Biochemist: The target's very first residue, a methionine, lies in the binding site. The protein is peroxisomal membrane associated protein 20 (pmp20) from Schizosaccharomyces pombe, and the design is a 95-residue minibinder.

The target: MVAVGSTLPKVTLWENKPEEVVEFPSQGKFIIVGVPGAFTPPCSSQVPGYIANEKQFAAKGISGIYVVAVNDVFVTKAWKKSFDGGEQSGVHFVADWNGEFTKAFDAGFDASGLLGPLRSKRYAAVVENGKVVKVFIENEVTDVDISSADKVLSSL

The starting binder: MSISIEVEITDPKTGEVYVSSFSVDSPERLEELLKELMQSIKKRGVDKIEVRVRADDPEKARELAELIVRIFKELGFTNIRVEIRGNEIRVTAEL

Structure prediction before any mutation:
């Protein structure tokens, strides 16, 4: 499982287009939101809270929010655009198309019965100066509770 | 059943505080979670831990406290202290 005190995996991630690489900040405080899959109903119910609360997160010192899904960049880009205010949002919609980040972060589960061989568990991680300092892991991948924007924000 | 768990560790060198939050639906799942988590914590050299649990009611809280204490003893933790306030449990321990 995702462990506090650990550093982030050095694994390539993408956003917007196939040649555009995501680099996580080495300093400061930001949030990773792991989700089982773009466009799925629970994931799509969770994300609007992060978009709507960008300013409140920034007021708490959060420099960025990175929604990570085991999907390709064309899917995550389209998913971002599907939300009201999505295109204007500073929230990063990040593609872990080969699942290597999710696997190295120990956040994967076998979704073969529904979504595919490897998908991300539902979690939120607060990263400070390159280390995971808080983590919120849902019991079921379909639950949106402790990893919701409101719950994570209230913990800061 | 819904069991909320927070596990807090402090880095002895830097004083940095780390918190892991989980929700589980059974005592068996709680046991699996704690065993996996404690093995990871031991590898990092952490020597103190605090576990906070919220149960559905005080009777379940007492049962979970006994389970947590058994797990900590099995894993070699010492100086195990338990506080129970209603449906909330706080267990601290050392390695």
């Amino acid at each position: 499982m995702v462990a506090v005190g650990s550093t982030l995996p050095k694994v390539t991630l993408w956003e917007n287009k196939p040649e555009e690489v995501v680099e996580f900040p080495s300093q400061g405080k930001f949030i990773i939101v792991g989700v089982p899959g773009a466009f799925t109903p629970p994931c799509s119910s969770q994300v609007p809270g992060y978009i709507a609360n960008e300013k409140q997160f920034a007021a708490k010192g959060i420099s960025g929010i990175y929604v990570v899904a085991v999907n390709d960049v064309f899917v995550t880009k389209a998913w971002k655009k599907s939300f009201d205010g999505g295109e204007q949002s500073g929230v990063h919609f990040v593609a872990d198309w080969n699942g290597e980040f999710t696997k190295a972060f120990d956040a994967g589960f076998d979704a073969s019965g529904l979504l595919g061989p490897l998908r991300s568990k539902r979690y939120a991680a607060v990263v400070e100066n390159g280390k995971v300092v808080k983590v919120f892991i849902e019991n079921e991948v379909t639950d949106v509770d402790i990893s919701s924007a409101d719950k994570v924000l209230s913990s800061l | 059943m819904s069991i909320s768990i927070e596990v807090e560790i402090t880095d002895p060198k830097t004083g940095e505080v780390y918190v892991s939050s989980f929700s589980v639906d059974s005592p068996e799942r709680l046991e699996e979670l704690l065993k996996e988590l404690m093995q990871s914590i031991k590898k990092r050299g952490v020597d103190k831990i605090e576990v906070r649990v919220r149960a559905d009611d005080p009777e379940k809280a007492r049962e979970l406290a006994e389970l947590i204490v058994r797990i900590f003893k099995e894993l070699g933790f010492t100086n195990i202290r338990v506080e129970i306030r209603g449906n909330e449990i706080r267990v601290t321990a050392e390695l």

Structural biologist: Every structure and outcome here comes from computation, not measurement. The binder's second strand pairs with the target's backbone at Val133, Val135 and Ile137, while its first helix rests against that methionine, Met1.

Biochemist: The first mutant has V17I and V19Y, in the second strand. Binder Val17 grazes target Val133, and Val19 makes backbone hydrogen bonds with target Val133 and Val135. How's predicted binding affected?

Structural biologist: Negatively, so the starting design remains the incumbent. The mutant cannot be placed with confidence. A bulky tyrosine might disturb the strand pairing, but neither swap can be singled out.

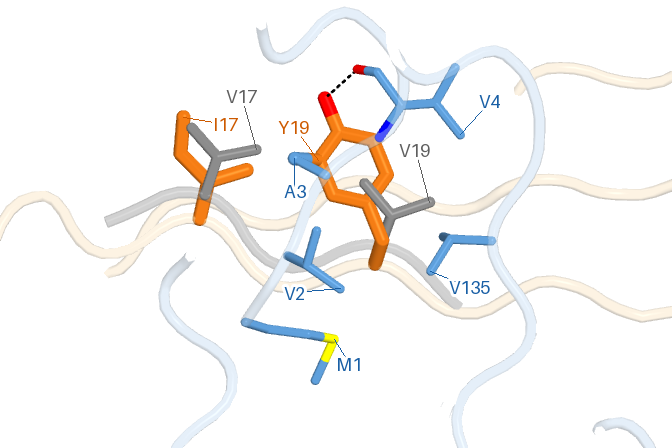
V17I and V19Y, with the old binder laid onto the new pose: old side chains gray, new ones orange, and target Met1 to Val4 and Val135 blue. Each close-up shows one of several predicted models, with close polar atoms joined by dashes; the text counts only contacts that most of the models share.

Biochemist: Binder Ser4, in the first strand, has no steady contact. Ser21, in the second, pairs with target Val135 and Ile137 and touches Phe136. Choose one label for S4Y with S21F: beneficial, detrimental or neutral.

Structural biologist: Beneficial, by a large predicted margin, and both swaps are kept. Tyr4 hydrogen-bonds to target Asp145 and lies against it and Ile146. Phe21 retains the backbone pairing and covers target Lys134 and Phe136. The rings probably bury surface that serines cannot reach, though their separate shares are unknown.

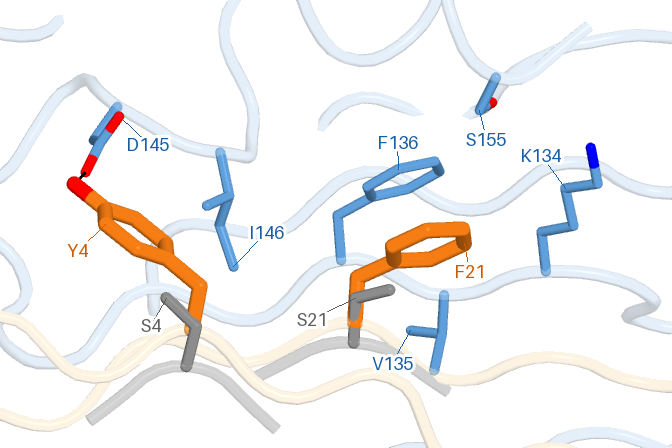
S4Y and S21F with target Lys134, Phe136, Asp145 and Ile146.

Biochemist: Binder Ser40, in the first helix, has no lasting target contact. Does the S40R mutant represent an improvement in binding?

Structural biologist: No, a predicted regression, so the incumbent stays. Arg40 forms a salt bridge with target Asp106 and a hydrogen bond to the Met1 backbone. Binder Leu33 leaves that methionine while Leu37 meets it. These contacts don't explain the decline.

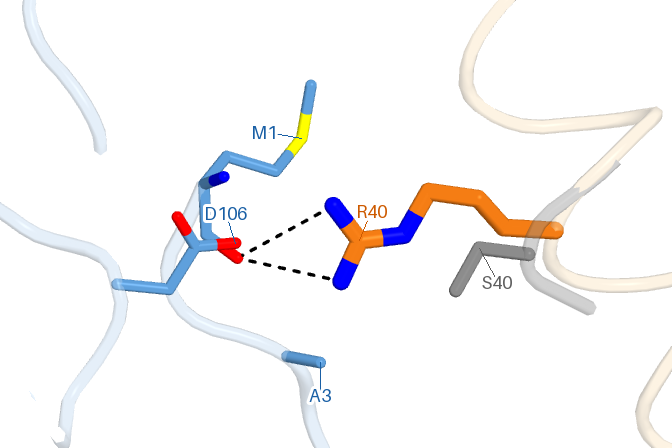
S40R with target Met1, Ala3 and Asp106.

Biochemist: Binder Ser20, in the pairing strand, only brushes target Val4 and Val135. Lys60, in the binder's second helix, has no steady partner. Does S20Y with K60L render the binder less effective?

Structural biologist: No, more effective in the prediction, and this becomes the incumbent. Tyr20 nestles against target Met1, Ala3, Val4 and Val135, and hydrogen-bonds to the backbone of Val2 and Val4. Binder Phe21 also gains target Ile146 and Ser155. Leu60 stays out of the interface, so I suspect the tyrosine, whose ring and hydroxyl suit a greasy patch with exposed backbone. Still, the swaps come as a pair.

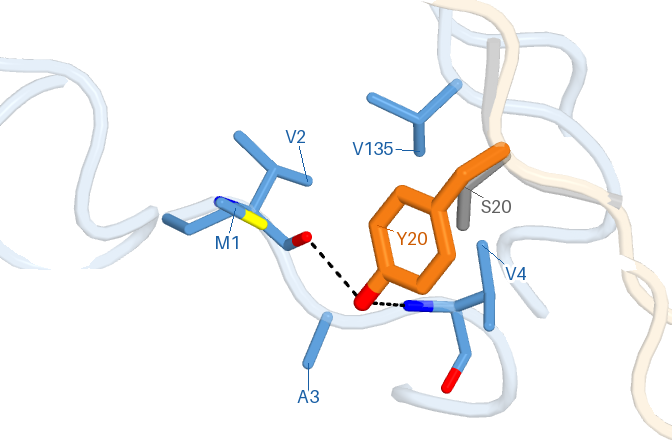
S20Y with target Met1 to Val4 and Val135.

Biochemist: Binder Tyr4 touches target Asp145 and Ile146, and first-helix Arg44 hydrogen-bonds to the backbone of target Val4. How's predicted binding affected by Y4K with R44K?

Structural biologist: Negatively, and both are dropped. Lys4 makes a salt bridge with target Asp145, but gives up the ring's packing and sits near the like charge of target Lys151. Lys44 loses the hydrogen bond and only skims target Ala3 and Val4. Either loss could account for the result.

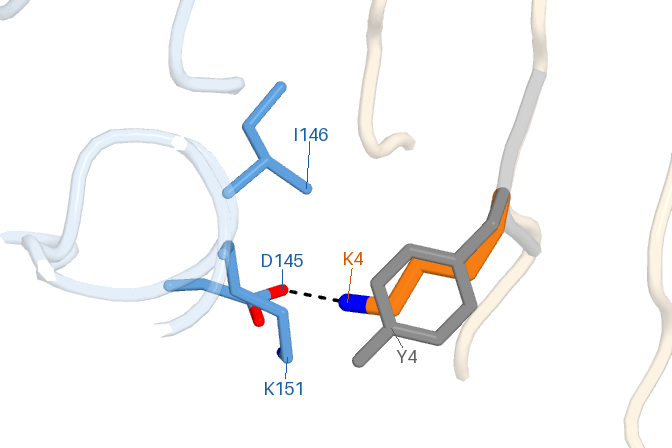
Y4K with target Asp145, Ile146 and Lys151.

Biochemist: Neither binder Ser40 nor Phe77, in a loop, steadily touches the target. Which label fits S40R with F77Y: beneficial, detrimental or neutral?

Structural biologist: Neutral, as computed, so the incumbent holds. Arg40 again reaches target Asp106 and the Met1 backbone, while Tyr77 finds no partner. Binder Tyr20 loses its hydrogen bond to target Val2, which may offset any gain.

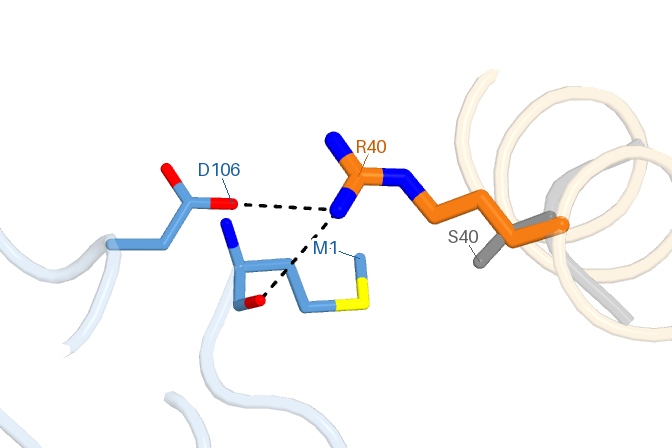
S40R with target Met1 and Asp106.

Biochemist: Take F77Y alone, at that loop position outside the interface. Is it an improvement?

Structural biologist: No, predicted binding is neither better nor worse, and Phe77 stays. Binder Leu37 picks up target Met1, but the added hydroxyl has nothing on the target to bond with.

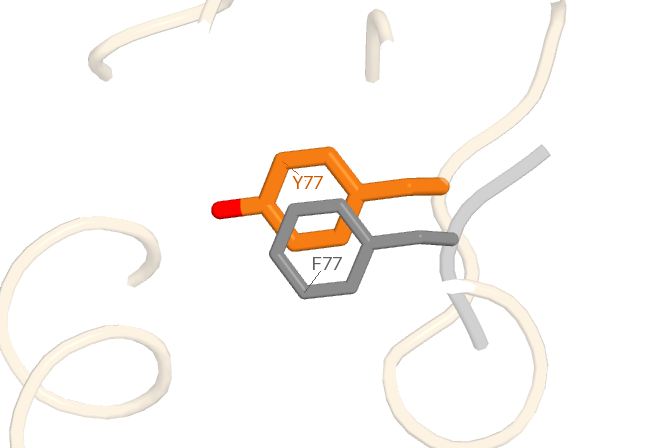
F77Y, with no target residue close enough to be drawn.

Biochemist: Binder Ser2 sits in a loop without a regular target contact. Does S2R make the binder less effective?

Structural biologist: No, about equally effective in the model, so the incumbent is unchanged. Arg2 forms salt bridges with target Asp143 and Asp145, and binder Ser23 gains contacts with target Asn139, Asp145 and Ile146. However, binder Tyr20 slips off target Met1. Exposed salt bridges may also add little, because water already serves those charges well.

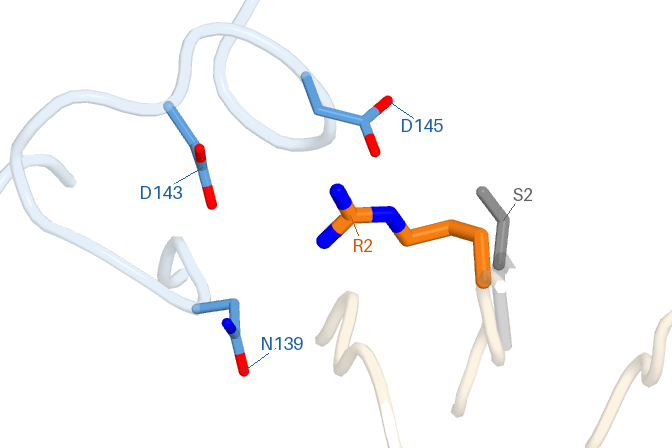
S2R with target Asn139, Asp143 and Asp145.

Biochemist: Now S2R comes with S23N. Binder Ser23, in the pairing strand, lightly touches target Ile137 to Asn139, Asp145 and Ile146. How's predicted binding affected?

Structural biologist: Positively, though slightly, and both swaps join the incumbent. Asn23 hydrogen-bonds to target Glu138, Asp145 and the Asn139 backbone, and rests on Ile146. Arg2 pairs with target Asp145. Since S2R alone is neutral, the asparagine probably makes the difference, perhaps with the arginine's help. Its amide reaches further than serine's hydroxyl and offers more hydrogen bonds.

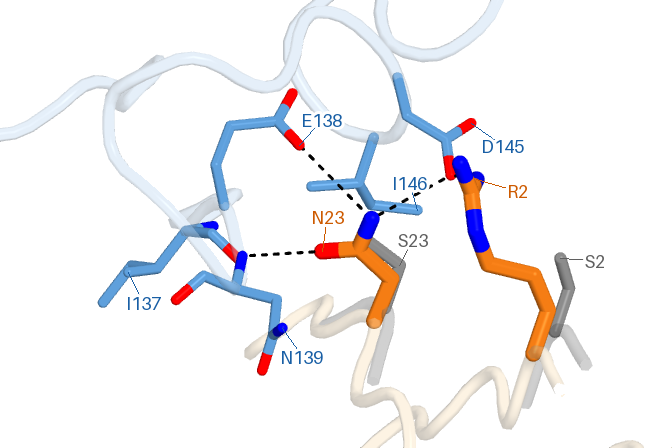
S2R and S23N with target Glu138, Asn139, Asp145 and Ile146.

Biochemist: Binder Thr10, in the first strand, lacks a steady contact, as does Ser40. Is T10R with S40R beneficial, detrimental or neutral?

Structural biologist: Neutral by prediction, and neither is kept. Arg10 finds no partner, and Arg40 hardly reaches target Met1 and Asp106. Binder Tyr20 loses contacts with target Val2 and Val135, apparently at little net cost.

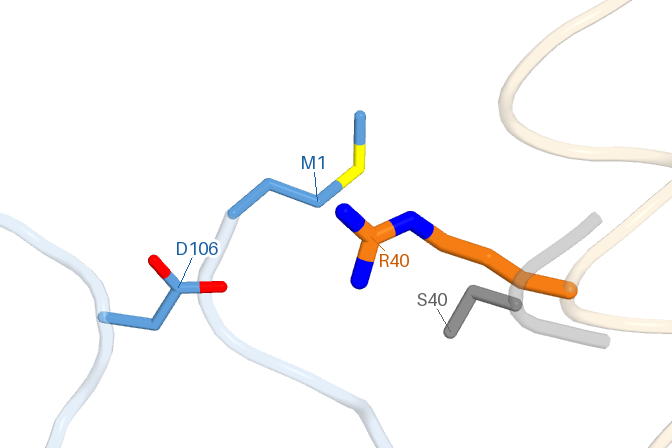
S40R beside target Met1 and Asp106.

Biochemist: Binder Gln39, in the first helix, is as uninvolved as Ser40 and Phe77. Do Q39E, S40R and F77Y together represent an improvement?

Structural biologist: No, modelled binding is about the same, and the incumbent remains. Glu39 and Tyr77 make no steady contact. Arg40 bridges to target Asp106 and binder Arg29 to target Glu140, while binder Glu36 leaves target Met1. Extra charge pairs again seem to buy little.

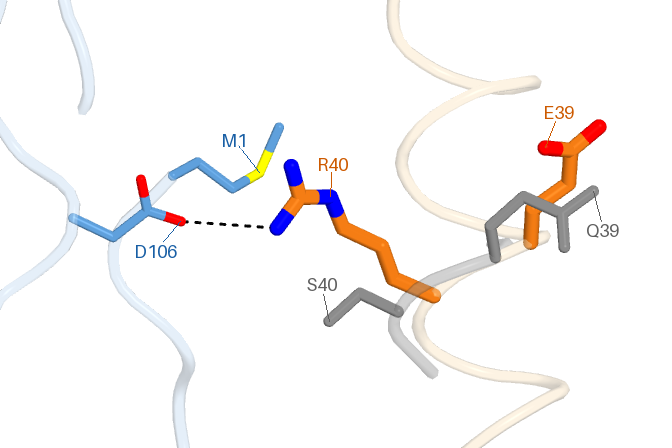
Q39E and S40R with target Met1 and Asp106.

Biochemist: Binder Asn23 bonds to target Glu138, Asn139 and Asp145, and its neighbour Val24 grazes target Asn139. Does N23H with V24D render the binder less effective?

Structural biologist: Yes, less effective as predicted, so both are discarded. His23 bonds to target Glu138 and Asn139 but no longer to Asp145. Asp24 lies against target Asn139, which loses its hydrogen bond from binder Asp25, and binder Tyr20 sheds contacts too. The lost bonds, or another negative charge near an acidic loop, could be responsible.

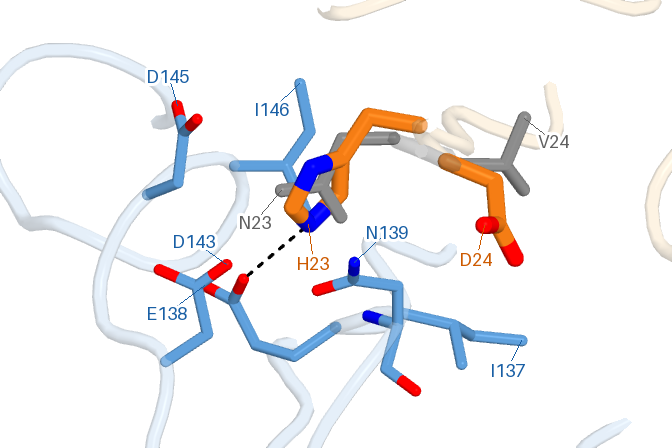
N23H and V24D with target Glu138, Asn139, Asp145 and Ile146.

Biochemist: In the pairing strand, binder Tyr18 covers target Val4, Gly5 and Val133, while Tyr20 engages the target's first four residues and Val135. How do Y18L and Y20V affect predicted binding?

Structural biologist: Negatively, so the tyrosines stay. Leu18 keeps target Val4 and Val133 but misses Gly5. Val20 touches only target Val4, without the hydrogen bonds. Hydrophobic character alone seems insufficient, though the two swaps aren't separated.

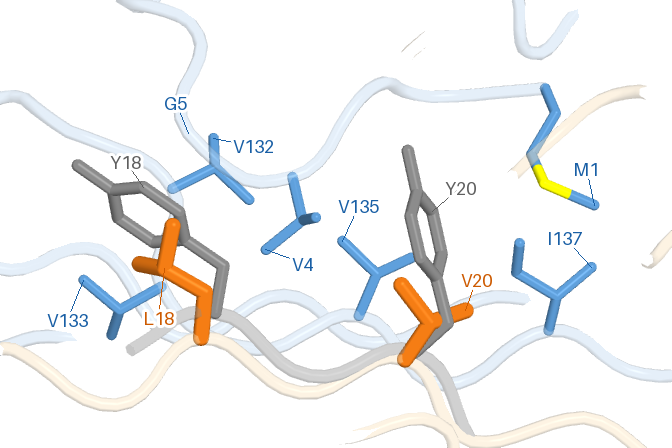
Y18L and Y20V with target Met1, Val4, Gly5, Val133 and Val135.

Biochemist: Binder Ser40, Leu60 and fifth-strand Ala93 all lack steady target contacts. Choose a label for S40R, L60K and A93V together.

Structural biologist: Neutral in the prediction, leaving the incumbent in place. Arg40 meets target Met1 and Asp106, while binder Arg44 loses its bond to target Val4. Lys60 and Val93 remain outside the interface. Restoring the lysine without evident cost fits Tyr20 supplying the earlier gain, but doesn't prove it.

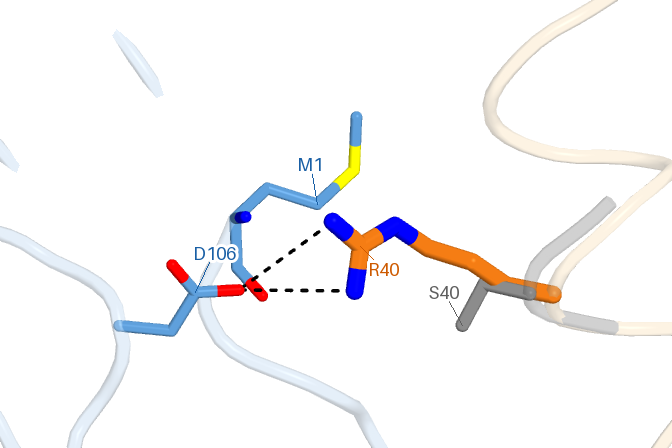
S40R shown with target Met1 and Asp106.

Biochemist: Which design comes out best overall?

Structural biologist: The one carrying S2R, S4Y, S20Y, S21F, S23N and K60L. Its predicted binding is far better than the starting design's, and its interface is modelled with confidence.

Its sequence: MRIYIEVEITDPKTGEVYVYFFNVDSPERLEELLKELMQSIKKRGVDKIEVRVRADDPELARELAELIVRIFKELGFTNIRVEIRGNEIRVTAEL

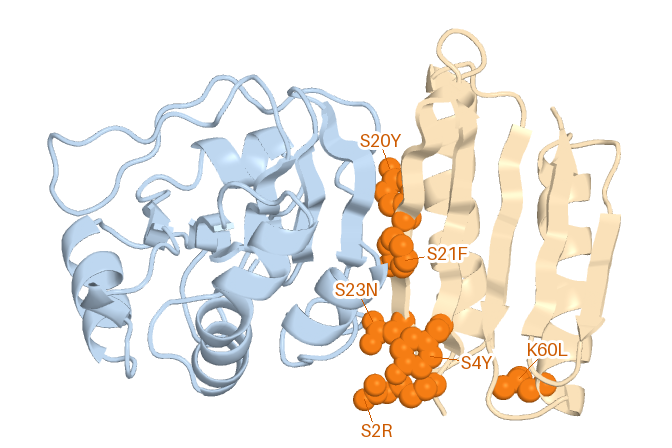
The whole final complex, with the target pale blue, the binder pale orange and side chains that differ from the start as orange spheres.

Biochemist: So what does this target want from a binder?

Structural biologist: The predictions favor a strand paired through binder positions 19 and 21 with target Val133, Val135 and Ile137, and lined with aromatic rings. That means tyrosines at 18 and 20 for the target's N-terminal patch, phenylalanine at 21 over target Phe136, and another at 22 against target Met1 and Ile137. Around target Asp145 and Ile146, they favor side chains that both pack and hydrogen-bond, namely binder Tyr4 and Asn23, with Arg2 alongside. Binder Arg44 adds a bond to the target's backbone.

Judging from paired swaps, they disfavor replacing those tyrosines with aliphatic or charged residues, enlarging binder positions 17 and 19, and putting histidine and aspartate at 23 and 24. No mutant with arginine at 40 comes out ahead, and an added salt bridge alone brings no predicted gain.